A tyrosine on a target strand was the most distinctive residue of this site, with a glutamate two positions before it and a helix bearing acidic and greasy side chains nearby. The target was bacterial 7,8-dihydroneopterin aldolase, and the binder an 83-residue miniprotein. All structures and binding effects here were inferred by computation, and none was measured.

Target sequence: MADRIELIGLEAYGYHGVFDHEKAQGQKFLVDVVVWTDFRQAAGTDDLADTISYVDLADIAVEEVQSAGAKGAGHDLIETLASRIADRINGIGGVHAVEVTVHKPQAPIEYPFADVRVVARRNSKNRG

Starting binder: GNLPLEVTLTLKKDGKIRVALRKGKRTLLMIFKDIEDLKENYPKYSHYFDEEKKELKFFEKAIKEFEKELKKGKKIFKAKLNQ

Backbone model:
């Protein structure tokens, strides 16, 4: 049973979406990151170098939310965004698995709703 | 509403700039390649600032003060907009 580190509700701003107004104006996204790792050594040494920095997780997520897509604005799909964040975090040493949730609460849907979420999951077996 | 804007500007070890804009429990994070990128591109996020509360002008002043602190060898600048 692996330990885990959770970074929940990280707020960032980006231009992802298929509609022109999304690409021009942007919107708020939230990101949750859950990383499964073994941090028993770090707990013993009390040394930051022996664990996965949650600041590094946050920086990766923010950078990807801010990133332009292939054509300049943002990605069309938040599935792409979630996948890129998960792939980068999955490449960090000591990561056994990662789950990234991207929230798009302002998604342009004609019905009342609370939130739209996509979840990307990666583990050490699918680093590619 | 009436939650004051708190700004933290940080020079990261890799030379990038992290900006945290906080109102109460909510924080918007932004990362810029360097101080020149921050100065050139922060307007992309202008909608976050409440102009009636002069938050953007306050943030712009915080950038200038951060530059002064960087020249002194500091890596972090924090400020809170008082009402």
């Amino acid at each position: 049973m692996a330990d885990r580190i959770e970074l929940i509700g990280l707020e960032a701003y980006g231009y992802h979406g298929v509609f022109d107004h999304e690409k021009a104006q942007g919107q708020k996204f939230l990101v949750d990151v859950v990383v499964w790792t073994d941090f028993r050594q770090a707990a013993g040494t009390d040394d930051l170098a022996d664990t996965i920095s949650y600041v590094d997780l946050a920086d990766i997520a923010v950078e990807e939310v801010q990133s332009a897509g292939a054509k300049g604005a943002g990605h069309d799909l938040i599935e792409t965004l979630a996948s890129r964040i998960a792939d980068r975090i999955n490449g960090i040493g000591g990561v056994h698995a990662v789950e990234v949730t991207v929230h798009k609460p302002q998604a342009p849907i004609e019905y009342p709703f609370a939130d739209v979420r996509v979840v990307a999951r990666r583990n050490s077996k699918n680093r590619g | 509403g009436n939650l004051p804007l708190e700004v933290t500007l940080t020079l990261k070890k890799d030379g990038k700039i992290r900006v945290a804009l906080r109102k109460g429990k909510r924080t918007l994070l932004m990362i810029f390649k360097d101080i020149e990128d921050l100065k050139e591109n922060y307007p992309k996020y202008s909608h976050y600032f409440d102009e009636e509360k002069k938050e953007l002008k306050f943030f712009e002043k915080a950038i200038k003060e951060f530059e002064k602190e960087l020249k002194k060898g500091k890596k972090i600048f924090k400020a809170k907009l008082n009402q």

The binder's third strand paired with the backbone of target Glu11, its first two strands offered basic side chains to Asp59 and Glu63, and its first helix met Tyr13 and Tyr15. Below, substituted residues are the binder's and their contact partners are the target's. Each mutant was built from and compared with the reference, meaning the best design so far.

The first mutant changed arginine 26 to glutamate, leucine 29 to threonine and isoleucine 31 to valine. Arg26 had formed a salt bridge with Glu11, Leu29 had touched Leu10 and Val62, and Ile31 had rested on Val62 and Glu63. Computed binding went down, with no reliable docking. Facing Glu11 with another acid while shrinking two hydrophobic side chains may have been too much.

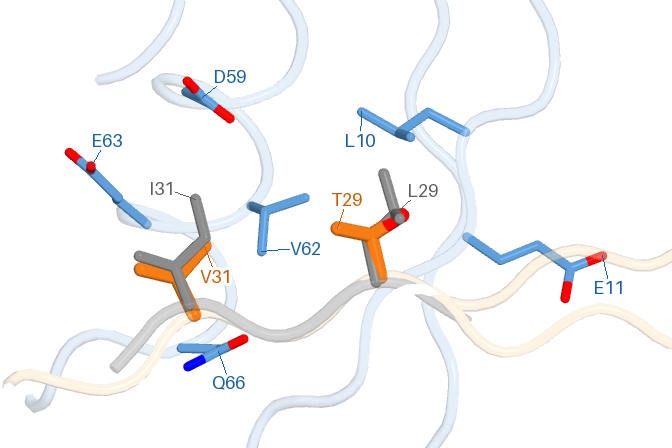
Isoleucine 31 to valine and leucine 29 to threonine near target Leu10, Glu11 and Val62, with old side chains gray, new ones orange and target residues blue. These views use one predicted model apiece and draw its polar contacts as dashes; only those that persist from model to model count as bonds in the text.

Next came leucine 29 to isoleucine, isoleucine 31 to leucine and lysine 44 to alanine. The first two had shared Val62, and Lys44 had made a backbone hydrogen bond with Tyr15. Computed binding fell, and the placement became uncertain. The strand stayed equally greasy, so shape may have mattered, though Ala44 could also have been responsible.

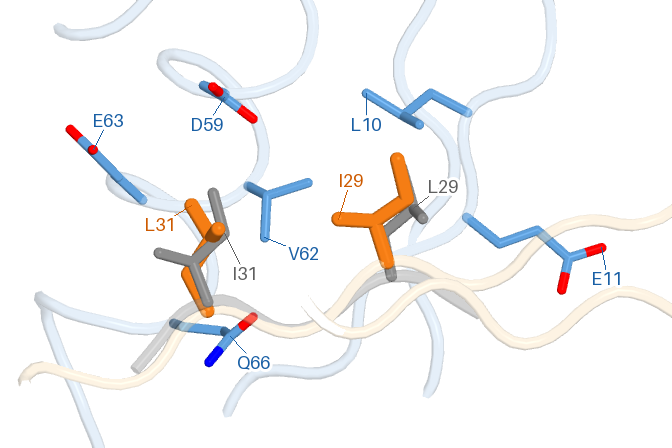
Isoleucine 31 to leucine and leucine 29 to isoleucine beside target Leu10, Val62 and Glu63.

Arginine 26 to tryptophan, threonine 27 to lysine and isoleucine 31 to histidine altered the Glu11 salt bridge, a residue grazing Glu11 and a Val62 contact. Down went computed binding, without a dependable complex. Tryptophan cannot form that bridge, and histidine is probably a poor partner for valine.

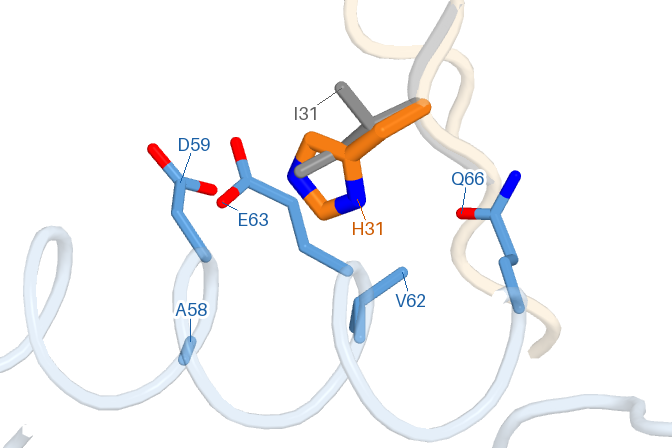
Isoleucine 31 to histidine, overlaid on the reference pose, near target Val62, Glu63 and Gln66.

Another mutant took arginine 18 to glutamate, arginine 26 to glutamate and lysine 44 to glutamate. These had engaged Asp59, Glu11 and Tyr15, respectively. The result was lower computed binding and no trustworthy pose, plausibly because two salt bridges had become repulsions.

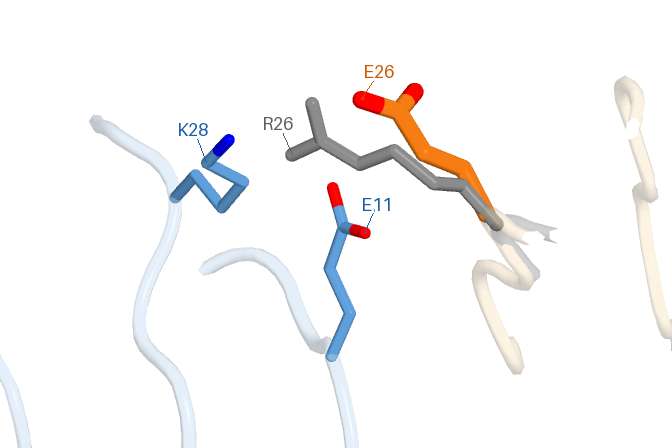
Arginine 26 to glutamate, overlaid on the reference pose, with target Glu11 and Lys28.

Alanine 62 to serine altered a residue in the binder's second helix that had no stable target contact. Computed binding held about level. Serine made no lasting contact either, and the starting design remained the reference.

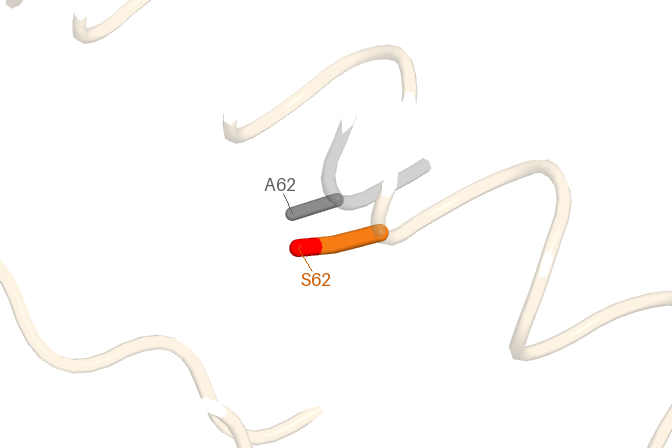
Alanine 62 to serine, with no target residue close enough to draw.

Leucine 29 to histidine and isoleucine 31 to serine, at the Val62 contacts, came with histidine 47 to tyrosine, where the old ring had touched and hydrogen-bonded to Tyr13. Computed binding declined, and no convincing arrangement emerged. Polar side chains probably covered Val62 poorly, although Tyr47 may have contributed.

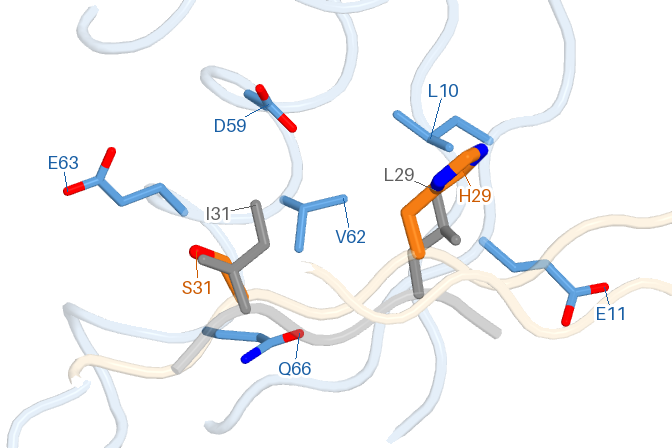
Leucine 29 to histidine and isoleucine 31 to serine around target Leu10, Val62 and Glu63.

Aspartate 50 to isoleucine changed a loop residue with no persistent contact. Computed binding went up sharply, and this became the reference. Ile50 also stayed clear of the target, but binder Lys12 gained a salt bridge with Glu63, and binder Tyr45 settled against Tyr15 and Gln66, giving up its hydrogen bond to the latter. Binder Leu29 lost touch with Leu10. The effect looked indirect, perhaps through the loop's influence on the preceding helix.

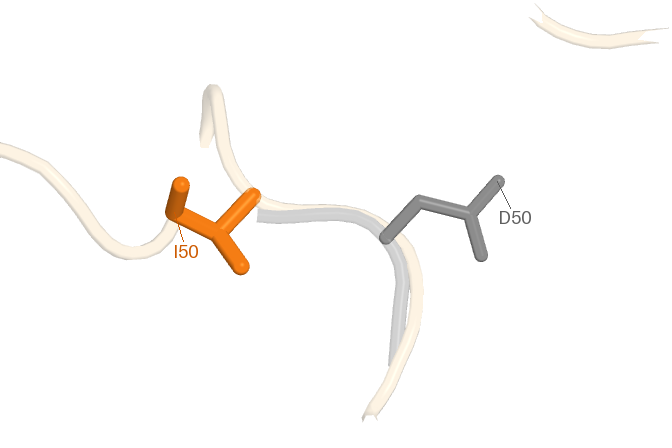
Aspartate 50 to isoleucine, with the old binder overlaid on the new pose and no target residue within drawing range.

With Ile50 in place, a mutant combined arginine 18 to lysine, arginine 26 to asparagine and lysine 44 to isoleucine, at the contacts with Asp59, Glu11 and Tyr15. Computed binding dropped steeply. Lys18 still bridged to Asp59, and Ile44 kept the backbone bond while touching Tyr15 and Lys71. However, Asn26 made no steady contact, binder Leu28 left Ala12, and binder Leu29 lost both Val62 and its backbone pairing with Glu11. Losing the arginine at 26 may have loosened the whole strand.

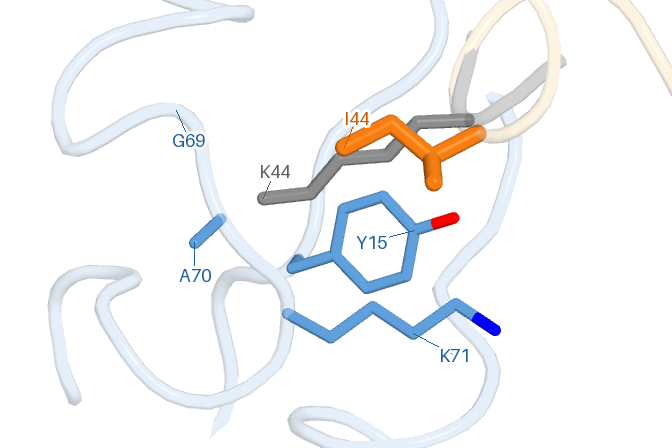
Lysine 44 to isoleucine near target Tyr15 and Lys71.

Tyrosine 48 to valine replaced a helix residue that had hydrogen-bonded to Glu11 and lain against Glu11, Tyr13 and Lys28. This lowered computed binding. Valine reached only Tyr13, and a new contact between binder Leu28 and Glu11 apparently did not compensate.

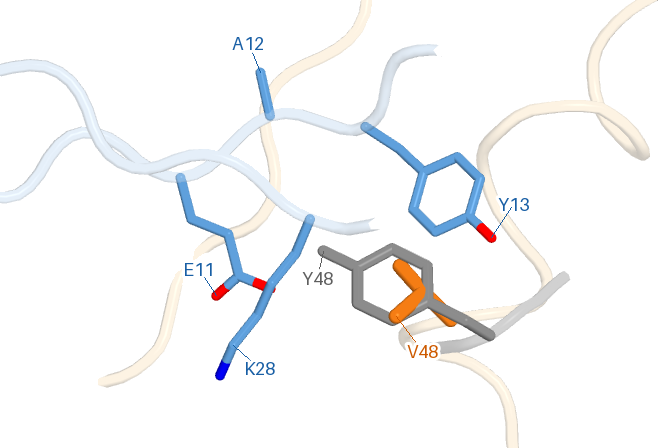
Tyrosine 48 to valine with target Glu11, Tyr13 and Lys28.

Isoleucine 31 to aspartate was tried alone. The isoleucine had sat against Asp59, Val62 and Glu63, with a backbone hydrogen bond to Gln66. Computed binding plunged, leaving no credible pose. A carboxylate between two acids and against a valine likely combined repulsion with lost hydrophobic contact.

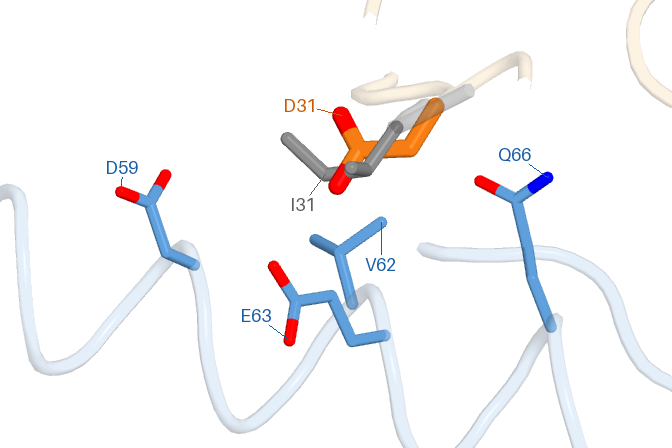
Isoleucine 31 to aspartate among target Asp59, Val62, Glu63 and Gln66.

Lysine 12 to tyrosine, lysine 16 to asparagine and arginine 18 to glutamate replaced the residues that bridged to Asp59 and Glu63. There was a large fall in computed binding, and the binder could not be placed reliably. The acidic pair had lost all its salt-bridge partners and gained an acidic neighbor, a likely explanation.

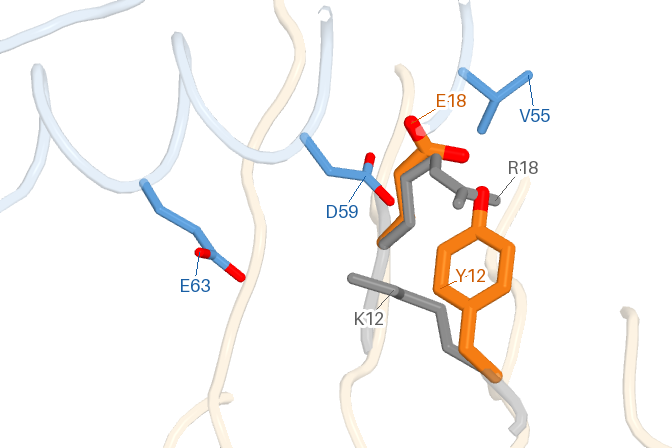
Lysine 12 to tyrosine and arginine 18 to glutamate, overlaid on the reference pose, near target Asp59 and Glu63.

Tyrosine 48 to phenylalanine removed just the hydroxyl from the residue hydrogen-bonded to Glu11. Computed binding went down. The ring still met Tyr13 and Lys28 but no longer Glu11, suggesting that the hydroxyl was useful when this position was aromatic.

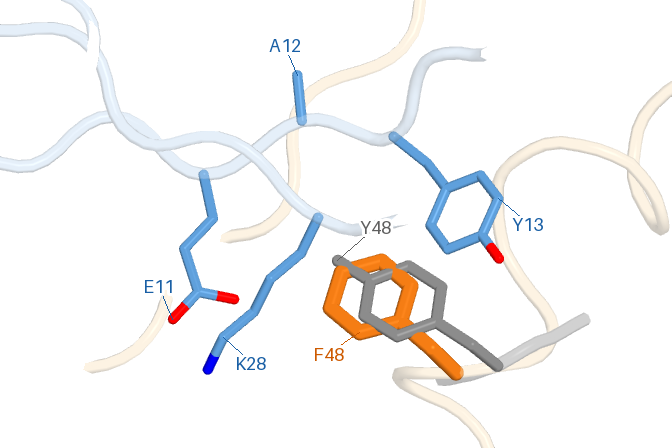
Tyrosine 48 to phenylalanine beside target Glu11, Tyr13 and Lys28.

Lysine 23 to glutamate, at a position without steady contact, accompanied isoleucine 31 to valine and lysine 44 to glutamate, at the Val62 and Tyr15 contacts. Computed binding slid lower. Glu23 stayed free, Val31 kept the isoleucine's partners, and Glu44 retained the backbone bond while touching Tyr15 and Ala70. Binder Arg26 lost its bridge to Glu11, which may explain the decline, though the responsible substitution was unclear.

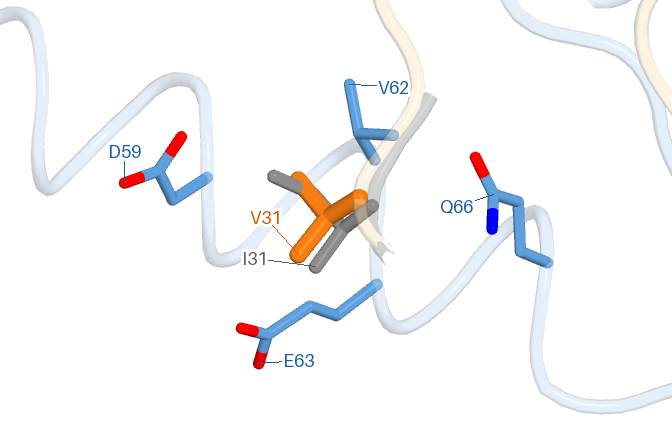
Isoleucine 31 to valine against target Asp59, Val62, Glu63 and Gln66.

Then came lysine 12 to glutamate, leucine 29 to threonine and tyrosine 45 to tryptophan. Lys12 had bridged to both helix acids, Leu29 had covered Val62, and Tyr45 had nestled among Tyr13, Tyr15 and Gln66. Computed binding sank far below the reference, with no dependable docking. Repulsion, reduced hydrophobic cover and an oversized ring were all possible causes.

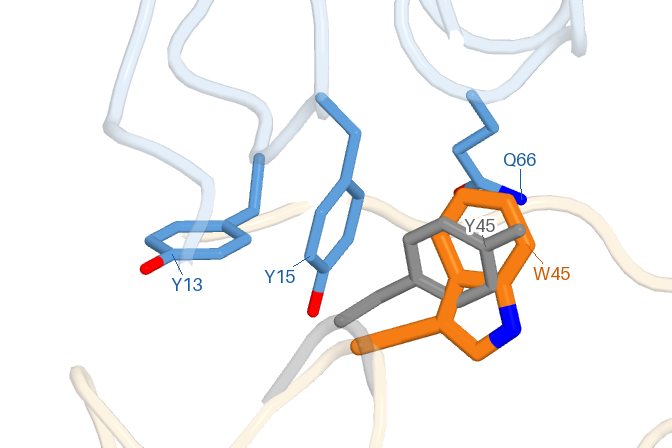
Tyrosine 45 to tryptophan, overlaid on the reference pose, with target Tyr13, Tyr15 and Gln66.

Lysine 12 to threonine, lysine 25 to glutamate and tyrosine 48 to glutamate changed, respectively, a partner of Asp59 and Glu63, a loop residue without steady contact, and the ring spanning Glu11, Tyr13 and Lys28. Computed binding rose, and all three were carried into the new reference. Neither Thr12 nor Glu25 held the target. Glu48 touched Tyr13 but sat near the like-charged Glu11, which binder Leu28 now contacted. These contacts did not explain the gain, and no substitution could be credited alone.

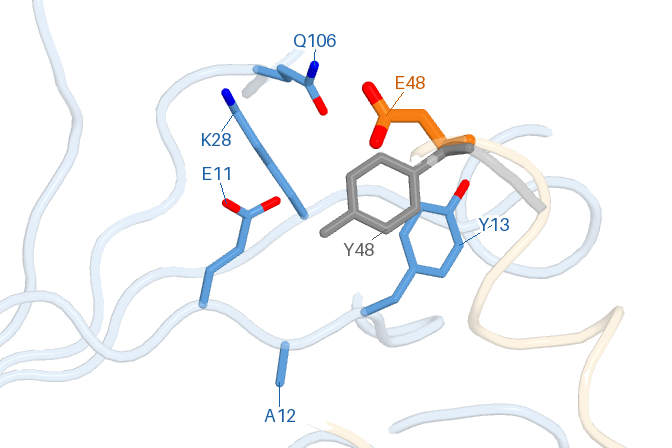
Tyrosine 48 to glutamate near target Glu11, Tyr13 and Lys28.

Glutamate 48 to arginine reversed the charge of the residue lying on Tyr13 near Glu11. Computed binding decreased. Arginine kept the Tyr13 contact but formed no bridge to Glu11, while binder Lys13 gained one with Asp56. Charge matching alone evidently did not govern this position.

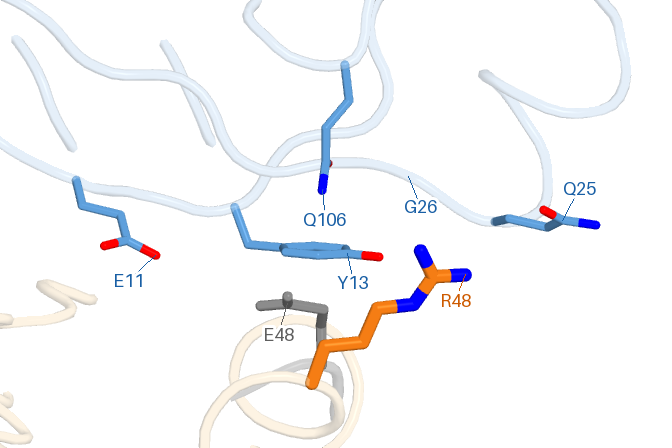
Glutamate 48 to arginine with target Glu11, Tyr13 and Gln25.

A further mutant joined isoleucine 31 to valine, histidine 47 to tyrosine and glutamate 48 to lysine. Ile31 had covered the target helix, His47 had hydrogen-bonded to Tyr13 and the Gln25 backbone, and Glu48 had touched Tyr13. Computed binding went down a long way. Val31 lost Asp59, Tyr47 only brushed Tyr13, and Lys48 had no stable partner. Binder Lys16 added contact with Glu63, but binder Tyr45 also left Tyr13, so uncovering that ring was probably costly.

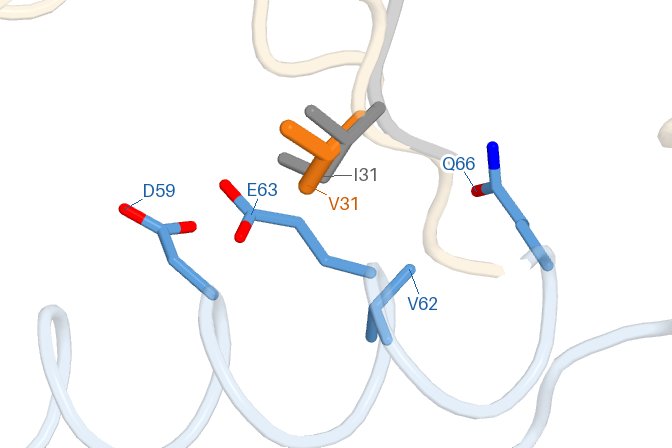
Isoleucine 31 to valine beside target Asp59, Val62 and Glu63.

Lysine 16 to arginine, arginine 18 to serine and glutamate 48 to isoleucine altered the contacts with Glu63, Asp59 and Tyr13. A steep drop in computed binding followed, with no settled pose. With binder Lys12 already gone, losing Arg18 may have left Asp59 without a countercharge.

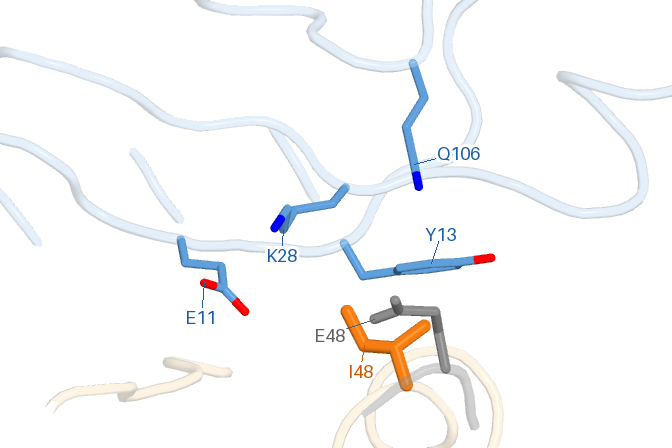
Glutamate 48 to isoleucine near target Glu11, Tyr13 and Lys28.

Leucine 29 to methionine, methionine 30 to lysine and tyrosine 45 to phenylalanine changed a Val62 contact, a residue skimming Val62 and Gln66, and the ring between Tyr13 and Tyr15. Computed binding fell heavily, and the docking was unreliable. Lysine was the most drastic change chemically, but its effect could not be separated from the others.

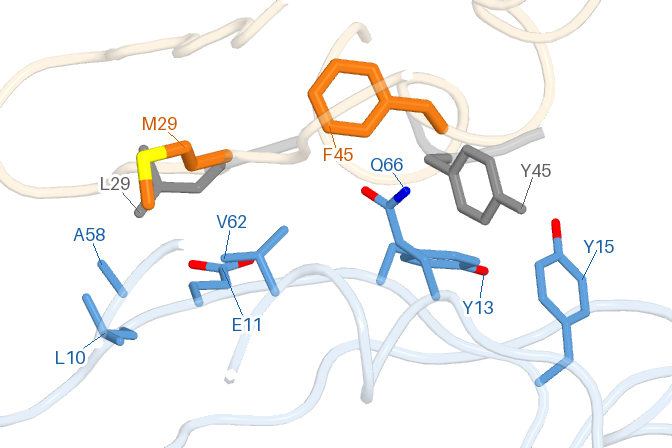
Leucine 29 to methionine and tyrosine 45 to phenylalanine, overlaid on the reference pose, with target Glu11, Tyr13, Tyr15 and Val62.

The best design overall carried lysine 12 to threonine, lysine 25 to glutamate, tyrosine 48 to glutamate and aspartate 50 to isoleucine. Its computed binding was far above the start's, with a confidently predicted interface.

Final binder: GNLPLEVTLTLTKDGKIRVALRKGERTLLMIFKDIEDLKENYPKYSHEFIEEKKELKFFEKAIKEFEKELKKGKKIFKAKLNQ

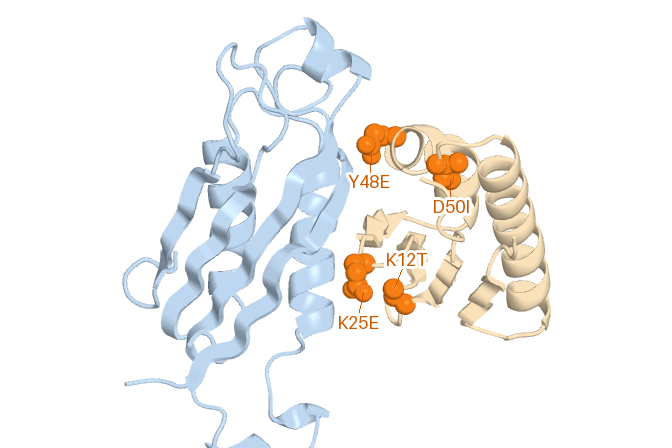
The whole final complex, with the target pale blue, the binder pale orange and side chains that differ from the start as orange spheres.

For this target, the predictions favored a binder strand paired with Glu11, carrying Arg26 for the salt bridge and Leu28 against Glu11 and Ala12. They favored hydrophobic Leu29 and Ile31 over Val62, and positive side chains at binder positions 16 and 18 for Glu63 and Asp59, while the lysine at 12 was dispensable in one combination. Around target Tyr13 and Tyr15, they favored the rings of binder Tyr45 and His47, with a backbone hydrogen bond from position 44. Binder position 48 depended on context: tyrosine beat valine and phenylalanine, and later glutamate beat arginine. Away from the contacts, isoleucine was strongly preferred to aspartate at binder position 50. The clearest thing to avoid was aspartate at 31. Mutants with several substitutions also argued, less directly, against acids at 18 or 26, polar residues over Val62 and changes that uncovered Tyr13.